Interviewer: A tryptophan, flanked by both helices of a 75-residue minibinder, marks this site on a bacterial HTH arsR-type domain-containing protein.

The target sequence is: MESTFAVLADPHRRQILDVLRGGERPVNDLVDRLTLTQPTVSKHLKVLREAGLVEVRREAQRRWYRLCPQPLAAVDAWLAPYRLLWEHSLDALERRLDGMDR

The starting binder is: SNNNANLTVSERPGHRLKIVALFKEGMKVFAKIQSLANHKLPRAGGAEQAAVIAEIRREIRKLKRLIRQMDDLSQ

Backbone model:
């Protein structure tokens, strides 16, 4: 099972979710907006649905996809410690470089 | 907490998607900093060393900017 971050690392999957932030959409609308092939969009939607990031419902012989934001809430908490680690590492490196400029 | 209680369902996910994009860019910048500091800098002397240090400092400023953007979106 892919982690939520690994699923979101693909820029096309983020683009799909960005479009879905504006409301439910059928597959052909996503294809048109993203200039991707329908097989490509359908493959990404499968991955997103399996990760719980989108849901699908049927209405009037169409499949409508919507964003499920719940798994996104955990991603920020998961990434925050890495930002702190980066800040610490960068501060240490800057101190070393300051010593070299003398 | 509910500091963003007026946000629509679509606004919060947009911030989180942006954080992921910024974090991915940050990983690339951090890797470049490590490569410069661990591989290029030890091999540089004289004027080349000063140029490599300047490049590392520019990449550090870039990564700090990305971190600040991610922190702002997390609020």
């Amino acid at each position: 099972m892919e982690s939520t971050f690994a699923v979101l690392a693909d820029p096309h999957r983020r683009q799909i979710l960005d479009v879905l932030r504006g409301g439910e959409r059928p597959v052909n609308d996503l294809v048109d907006r993203l200039t991707l092939t329908q097989p490509t969009v359908s493959k990404h939607l499968k991955v997103l649905r399996e990760a719980g990031l989108v849901e699908v419902r049927r209405e009037a012989q169409r499949r409508w996809y919507r964003l499920c934001p719940q798994p996104l809430a955990a991603v920020d908490a998961w990434l925050a410690p890495y930002r702190l680690l980066w800040e610490h590492s960068l501060d240490a490196l800057e101190r070393r470089l300051d010593g070299m400029d003398r | 907490s509910n500091n963003n209680a007026n946000l629509t369902v679509s606004e919060r996910p947009g911030h989180r998607l942006k954080i992921v994009a910024l974090f991915k860019e940050g990983m690339k910048v951090f890797a470049k900093i490590q490569s410069l500091a661990n591989h290029k800098l030890p091999r540089a002397g004289g004027a080349e060393q000063a140029a490599v240090i300047a490049e590392i400092r520019r990449e550090i400023r870039k990564l700090k900017r990305l971190i600040r953007q991610m922190d702002d979106l997390s609020q």

How should I read the comparisons?

Designer: Structures and binding effects alike are computed estimates, with no experiment behind them. Each step is compared with the parent sequence, the best design so far, and every replacement is in the binder.

Interviewer: Binder S10 hydrogen-bonds to target R21, F23 nestles among target F5, L79, Y82 and that tryptophan, W86, and R57 pairs with target D98 and D101. So if I introduce S to Q at position 10, F to L at position 23 and R to L at position 57, does binding go down?

Designer: Yes, predicted binding drops sharply, and no reliable bound arrangement emerges. Leucine may underfill the aromatic pocket, though any of the three replacements could contribute.

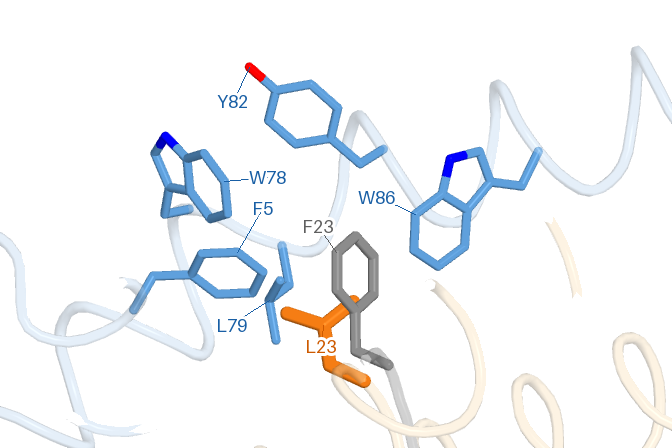
F to L at position 23, with the old side chain gray, the new one orange, and target F5, W78, L79, Y82 and W86 blue. Here and below, any dashes link polar atoms that lie close in one sampled model; the description keeps to bonds found in a majority of the models.

Interviewer: Binder G14 grazes target R21, and I67 rests on target W86 and E87. How do G to R at position 14 and I to L at position 67 change affinity?

Designer: They lower predicted affinity. The arginine finds no lasting partner, the leucine meets target R83 and W86, and binder D71 loses its salt bridge to R83. These contacts don't single out a cause.

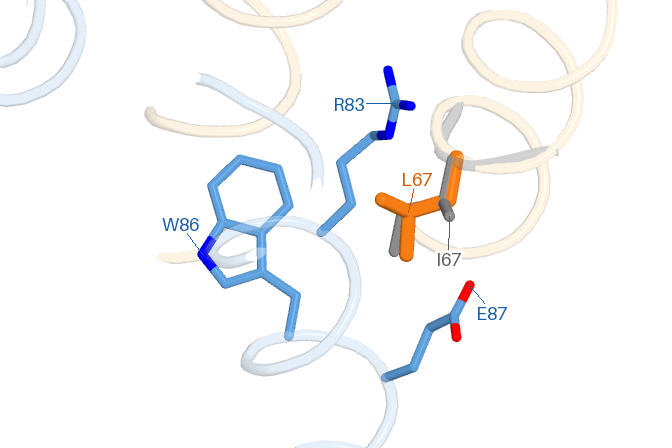
I to L at position 67 beside target R83, W86 and E87, with the old binder overlaid on the new pose.

Interviewer: Binder A21 and G26 skim target R14 and W86 respectively, while F30 lies against target W86 and S89. Would A to Y at position 21, G to Y at position 26 and F to S at position 30 likely compromise the hold?

Designer: Yes, severely in the prediction, which leaves the binder's placement uncertain. Two new rings may crowd the interface while serine removes cover from the tryptophan.

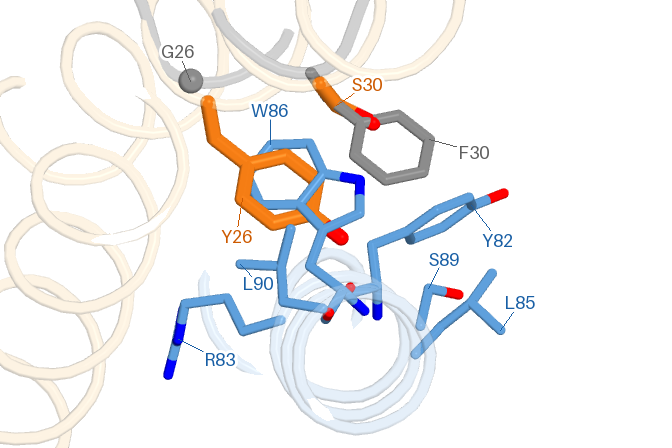
F to S at position 30 and G to Y at position 26, overlaid on the earlier pose near target Y82, W86 and S89.

Interviewer: Binder S10 has its backbone hydrogen bond to target R21, and M27 touches target F5 and W86. Do S to E at position 10 and M to Y at position 27 weaken or strengthen the grip?

Designer: They weaken the modeled grip. Glutamate only brushes target R21, and tyrosine keeps just target W86. The lost hydrogen bond or the ring's bulk could be responsible.

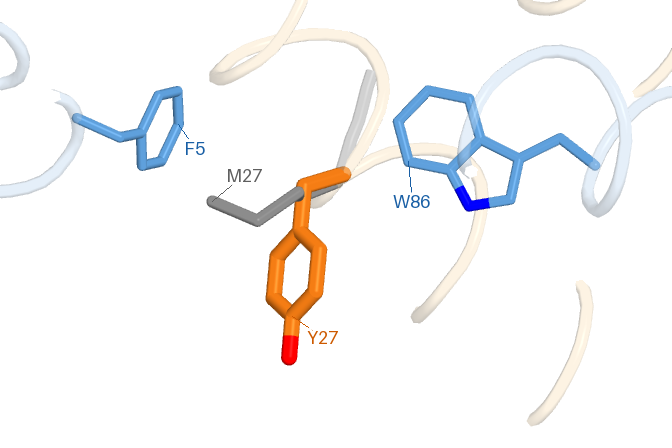
M to Y at position 27 beside target F5 and W86.

Interviewer: Binder F23 fills the aromatic pocket, and D71 pairs with target R83. If I introduce F to V at position 23 and D to S at position 71, does binding go down?

Designer: Yes, computed binding falls steeply, with no dependable complex. Valine is probably too short for the pocket, and serine cannot form a salt bridge.

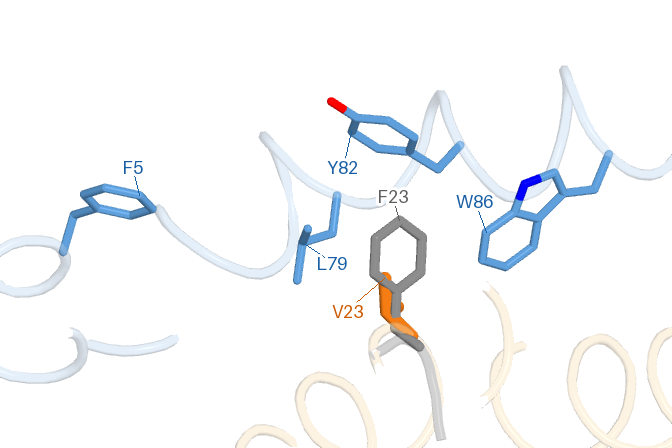
F to V at position 23 among target F5, L79, Y82 and W86.

Interviewer: Binder I19 contacts target D76, V20 sits against target F5 and L8, and R57 bridges target D98 and D101. How do I to K at position 19, V to W at position 20 and R to H at position 57 change affinity?

Designer: Expected affinity is far lower, and the new contacts cannot be trusted. I suspect tryptophan overfills valine's space, but its effect isn't isolated.

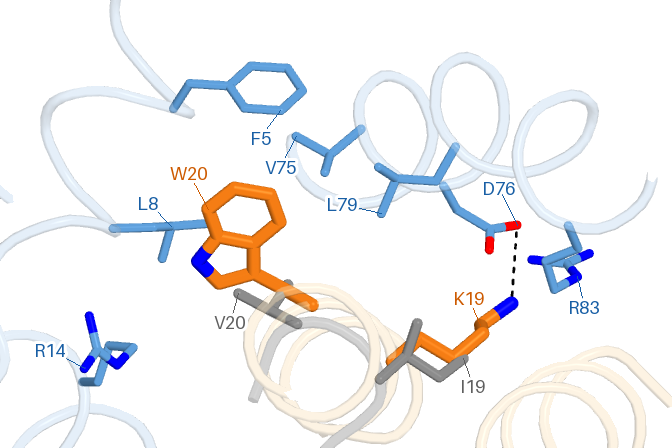
V to W at position 20 and I to K at position 19 near target F5, L8, D76 and L79.

Interviewer: Binder P13 leans on target R21 and L67, and M27 on target F5 and W86. Would P to V at position 13 and M to Q at position 27 likely compromise the hold?

Designer: Unlikely; the predicted hold tightens greatly, and both replacements enter the parent sequence. Valine keeps proline's contacts and adds target L72, while glutamine retains only target W86. Binder V9 and K24 gain target P69 and F5 respectively, although polar links to target D91 and R83 disappear. Removing proline may regularize the helix and seat it on this nonpolar patch, but the credit belongs to the pair.

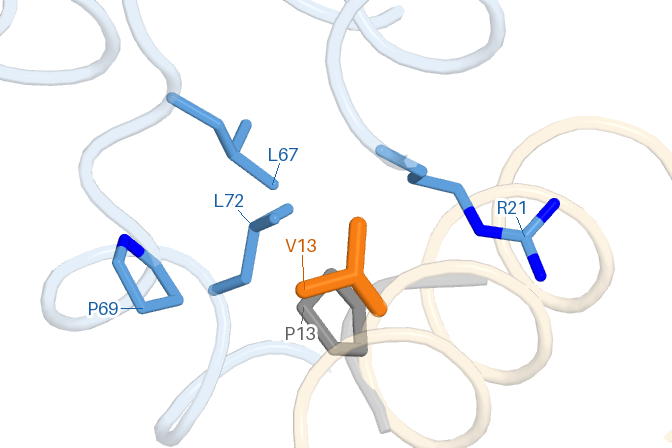
P to V at position 13 beside target R21, L67, P69 and L72.

Interviewer: Binder I19 now skims target V75 and L79, K64 pairs with target E94, and D71 with target R83. Do I to A at position 19, K to R at position 64 and D to E at position 71 weaken or strengthen the grip?

Designer: They strengthen the computed grip, and all three join the parent sequence. Arginine forms salt bridges with target E87, D91 and E94 and lies along L90. Alanine grazes target L79, while glutamate touches target R83 without the salt bridge. Arginine's broad charged tip plausibly suits that acidic cluster better than lysine's compact one.

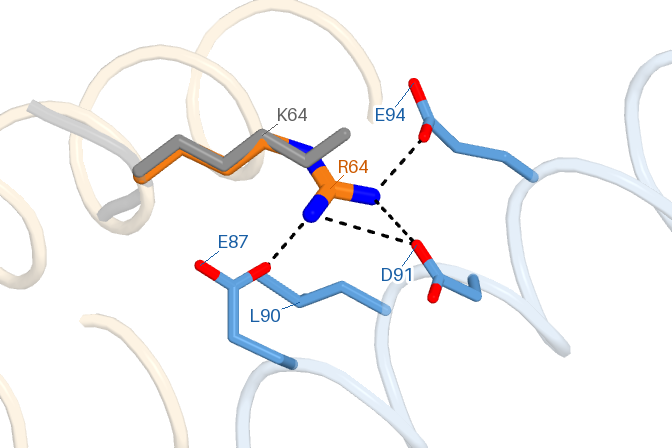
K to R at position 64 among target E87, L90, D91 and E94.

Interviewer: Binder E11 brushes target R21, K24 now contacts target A9, and L63 meets target W86 and L90. So if I introduce E to Y at position 11, K to R at position 24 and L to F at position 63, does binding go down?

Designer: Yes, predicted binding drops a long way. All three keep their partners, and arginine adds target F5, but binder R64, I67 and E71 each lose some packing. The larger phenylalanine may displace the second helix.

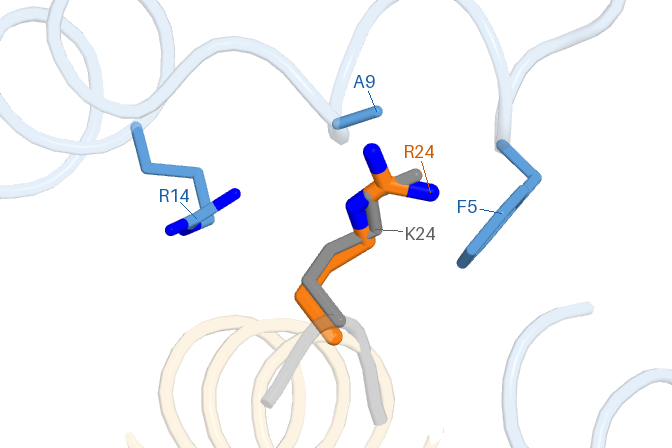
K to R at position 24 near target F5, A9 and R14.

Interviewer: Binder R16 lies across target L72, A73 and V75 and pairs with D76. Binder F30 covers target W86 and S89, and I56 meets target L93 and L97. How do R to E at position 16, F to S at position 30 and I to Y at position 56 change affinity?

Designer: They greatly lower modeled affinity. Glutamate loses target A73 and the salt bridge, and serine keeps only target W86. Tyrosine retains both leucines, but binder A37 and I60 lose target L93. Charge reversal, reduced burial and crowding may all contribute.

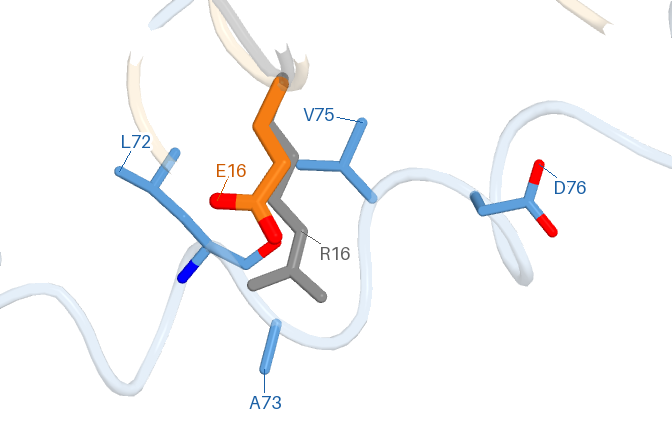
R to E at position 16 beside target L72, A73, V75 and D76.

Interviewer: Binder A21 grazes target R14, I56 contacts target L93 and L97, and R57 pairs with target D98 and D101. Would A to W at position 21, I to W at position 56 and R to Y at position 57 likely compromise the hold?

Designer: Yes, the expected hold is much weaker. The tryptophans add no partners, tyrosine touches target L97 without salt bridges, and binder A37 and I60 again lose target L93. That recurrence suggests a large ring at position 56 props its neighbors away.

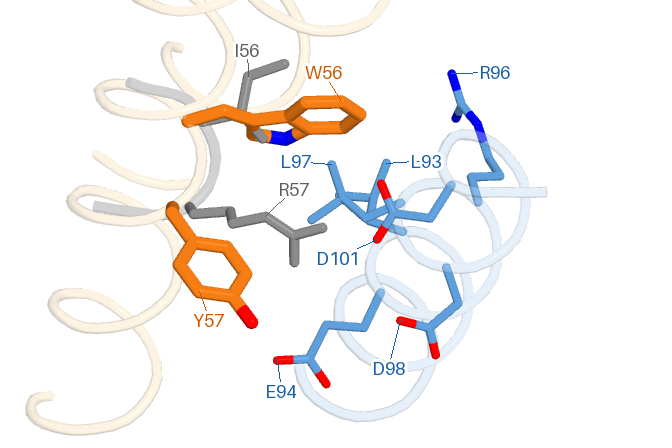
R to Y at position 57 and I to W at position 56 near target L93, L97, D98 and D101.

Interviewer: Binder N3 and H39 have no regular partners, and A19 skims target L79. Do N to S at position 3, A to S at position 19 and H to E at position 39 weaken or strengthen the grip?

Designer: Neither; the predicted grip is essentially unchanged, so the parent sequence stays. Only the serine at position 19 reaches the target, brushing D76 and L79. These side chains probably contribute little.

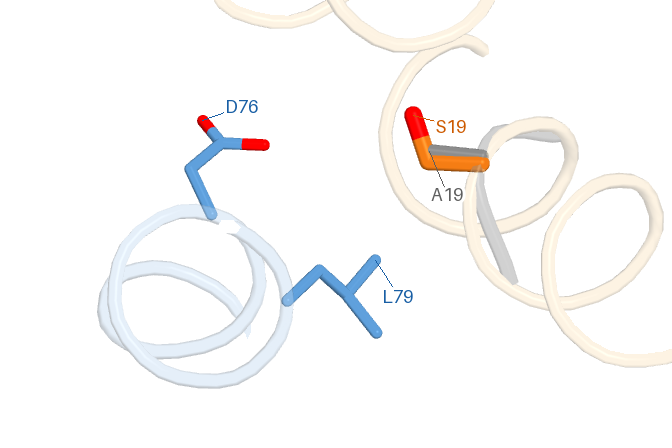
A to S at position 19 beside target D76 and L79.

Interviewer: Binder F23 still occupies its pocket, and R57 touches target L97 while bridging D98 and D101. If I introduce F to Y at position 23 and R to E at position 57, does binding go down?

Designer: No, computed binding holds steady, and neither is kept. Tyrosine stays in the pocket, exchanging target F5 for W78. Glutamate gives up the salt bridges and sits near the like charge of target D101. Those bridges may be dispensable, unless tyrosine compensates.

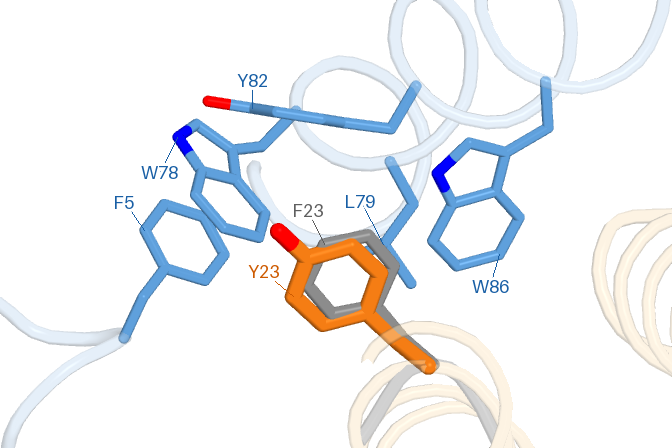
F to Y at position 23 among target F5, W78, L79, Y82 and W86.

Interviewer: Binder K24 touches target A9, and I67 meets target R83, W86 and E87. How do K to T at position 24 and I to L at position 67 change affinity?

Designer: They leave predicted affinity about level, and neither carries forward. Threonine only grazes target A9 and R14, while leucine preserves isoleucine's partners, apparently an adequate substitute in this parent sequence.

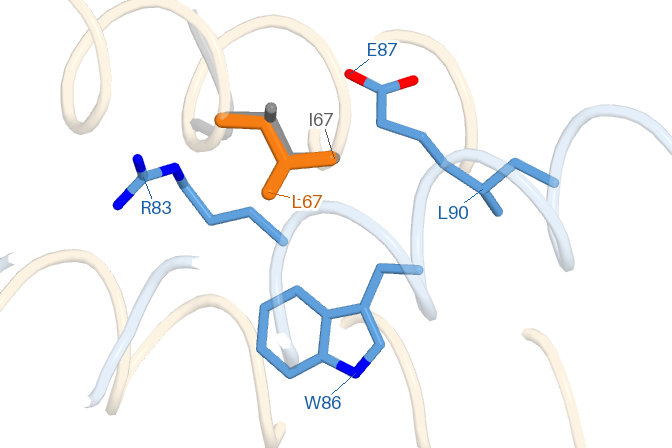
I to L at position 67 beside target R83, W86, E87 and L90.

Interviewer: Binder G14 skims target R21, while binder E48 and L66 make no consistent contact. Would G to R at position 14, E to S at position 48 and L to I at position 66 likely compromise the hold?

Designer: Unlikely; the modeled hold stays much the same, and the parent sequence stands. Only arginine engages the target, lying against R21, where added packing may offset charge repulsion.

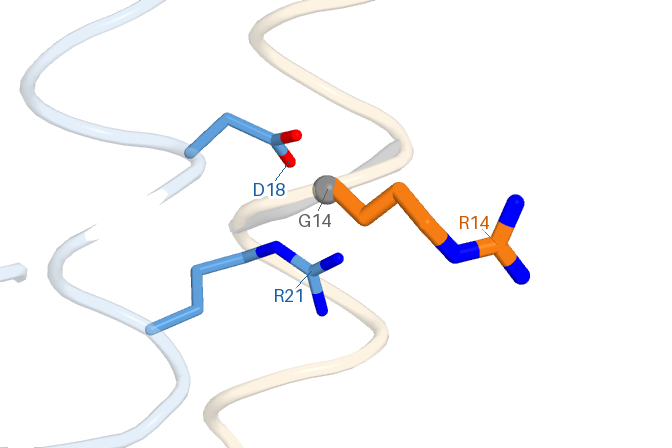
G to R at position 14 near target D18 and R21.

Interviewer: Binder K24 rests on target A9, and binder D72 lacks a stable partner. Do K to E at position 24 and D to E at position 72 weaken or strengthen the grip?

Designer: Neither, by prediction, so they aren't retained. Position 72 remains free, and glutamate at position 24 still meets target A9, suggesting this contact is indifferent to charge.

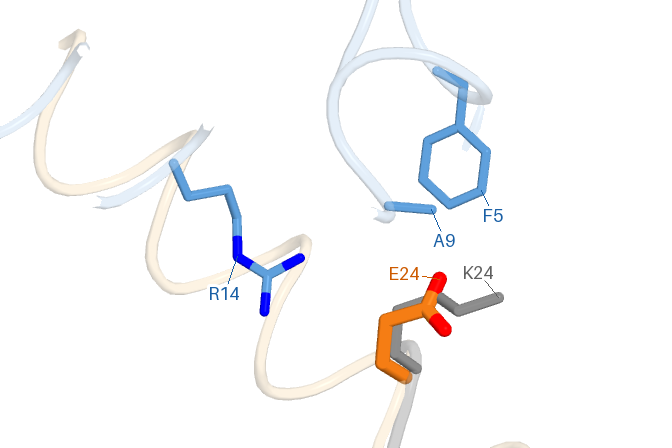
K to E at position 24 near target F5, A9 and R14.

Interviewer: Binder A19 brushes target L79, and Q49 lies against target M100. So if I introduce A to S at position 19 and Q to R at position 49, does binding go down?

Designer: No, expected binding holds steady, and neither is adopted. Serine skims target D76 and L79. Arginine scarcely reaches target M100, which binder I53 also loses, so that edge of the site seems forgiving.

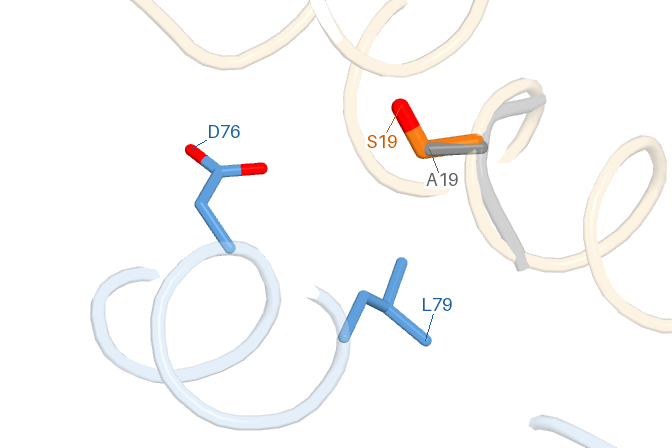
A to S at position 19 near target D76 and L79.

Interviewer: Which design comes out best overall?

Designer: The one from the eighth step, predicted to bind far better than the start. It carries P to V at position 13, I to A at position 19, M to Q at position 27, K to R at position 64 and D to E at position 71.

Its sequence is: SNNNANLTVSERVGHRLKAVALFKEGQKVFAKIQSLANHKLPRAGGAEQAAVIAEIRREIRKLRRLIRQMEDLSQ

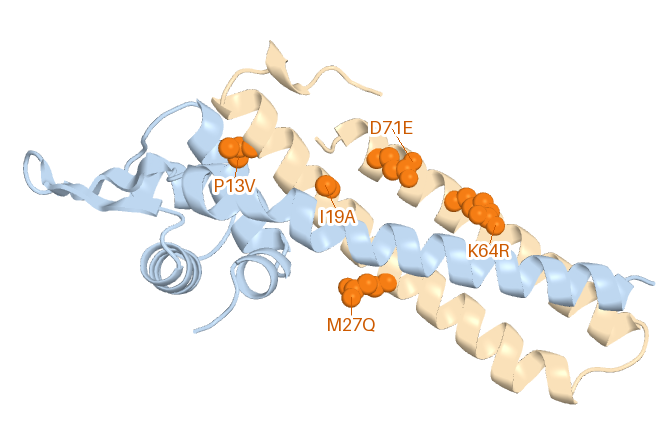
The final complex, with the target pale blue, the binder pale orange and side chains that differ from the start as orange spheres.

Interviewer: What does this target want from a binder?

Designer: The predictions favor two helices fitted closely around target W86, though grouped replacements leave individual roles inferred. On the binder's first helix, they favor valine at position 13 against target L67, P69 and L72, compact nonpolar packing at position 20, aromatic rings at positions 23 and 30, and glutamine at position 27. On the second, aliphatic side chains at positions 56, 60, 63 and 67 follow target W86, L90, L93 and L97. Arginines at positions 16 and 64 complement target D76 and the cluster of E87, D91 and E94 respectively.

They argue against shrinking the rings at positions 23 and 30, reversing the charge at position 16, or placing bulky aromatics at positions 20, 21, 56 and 63. Charge at positions 24 and 57 appears more negotiable.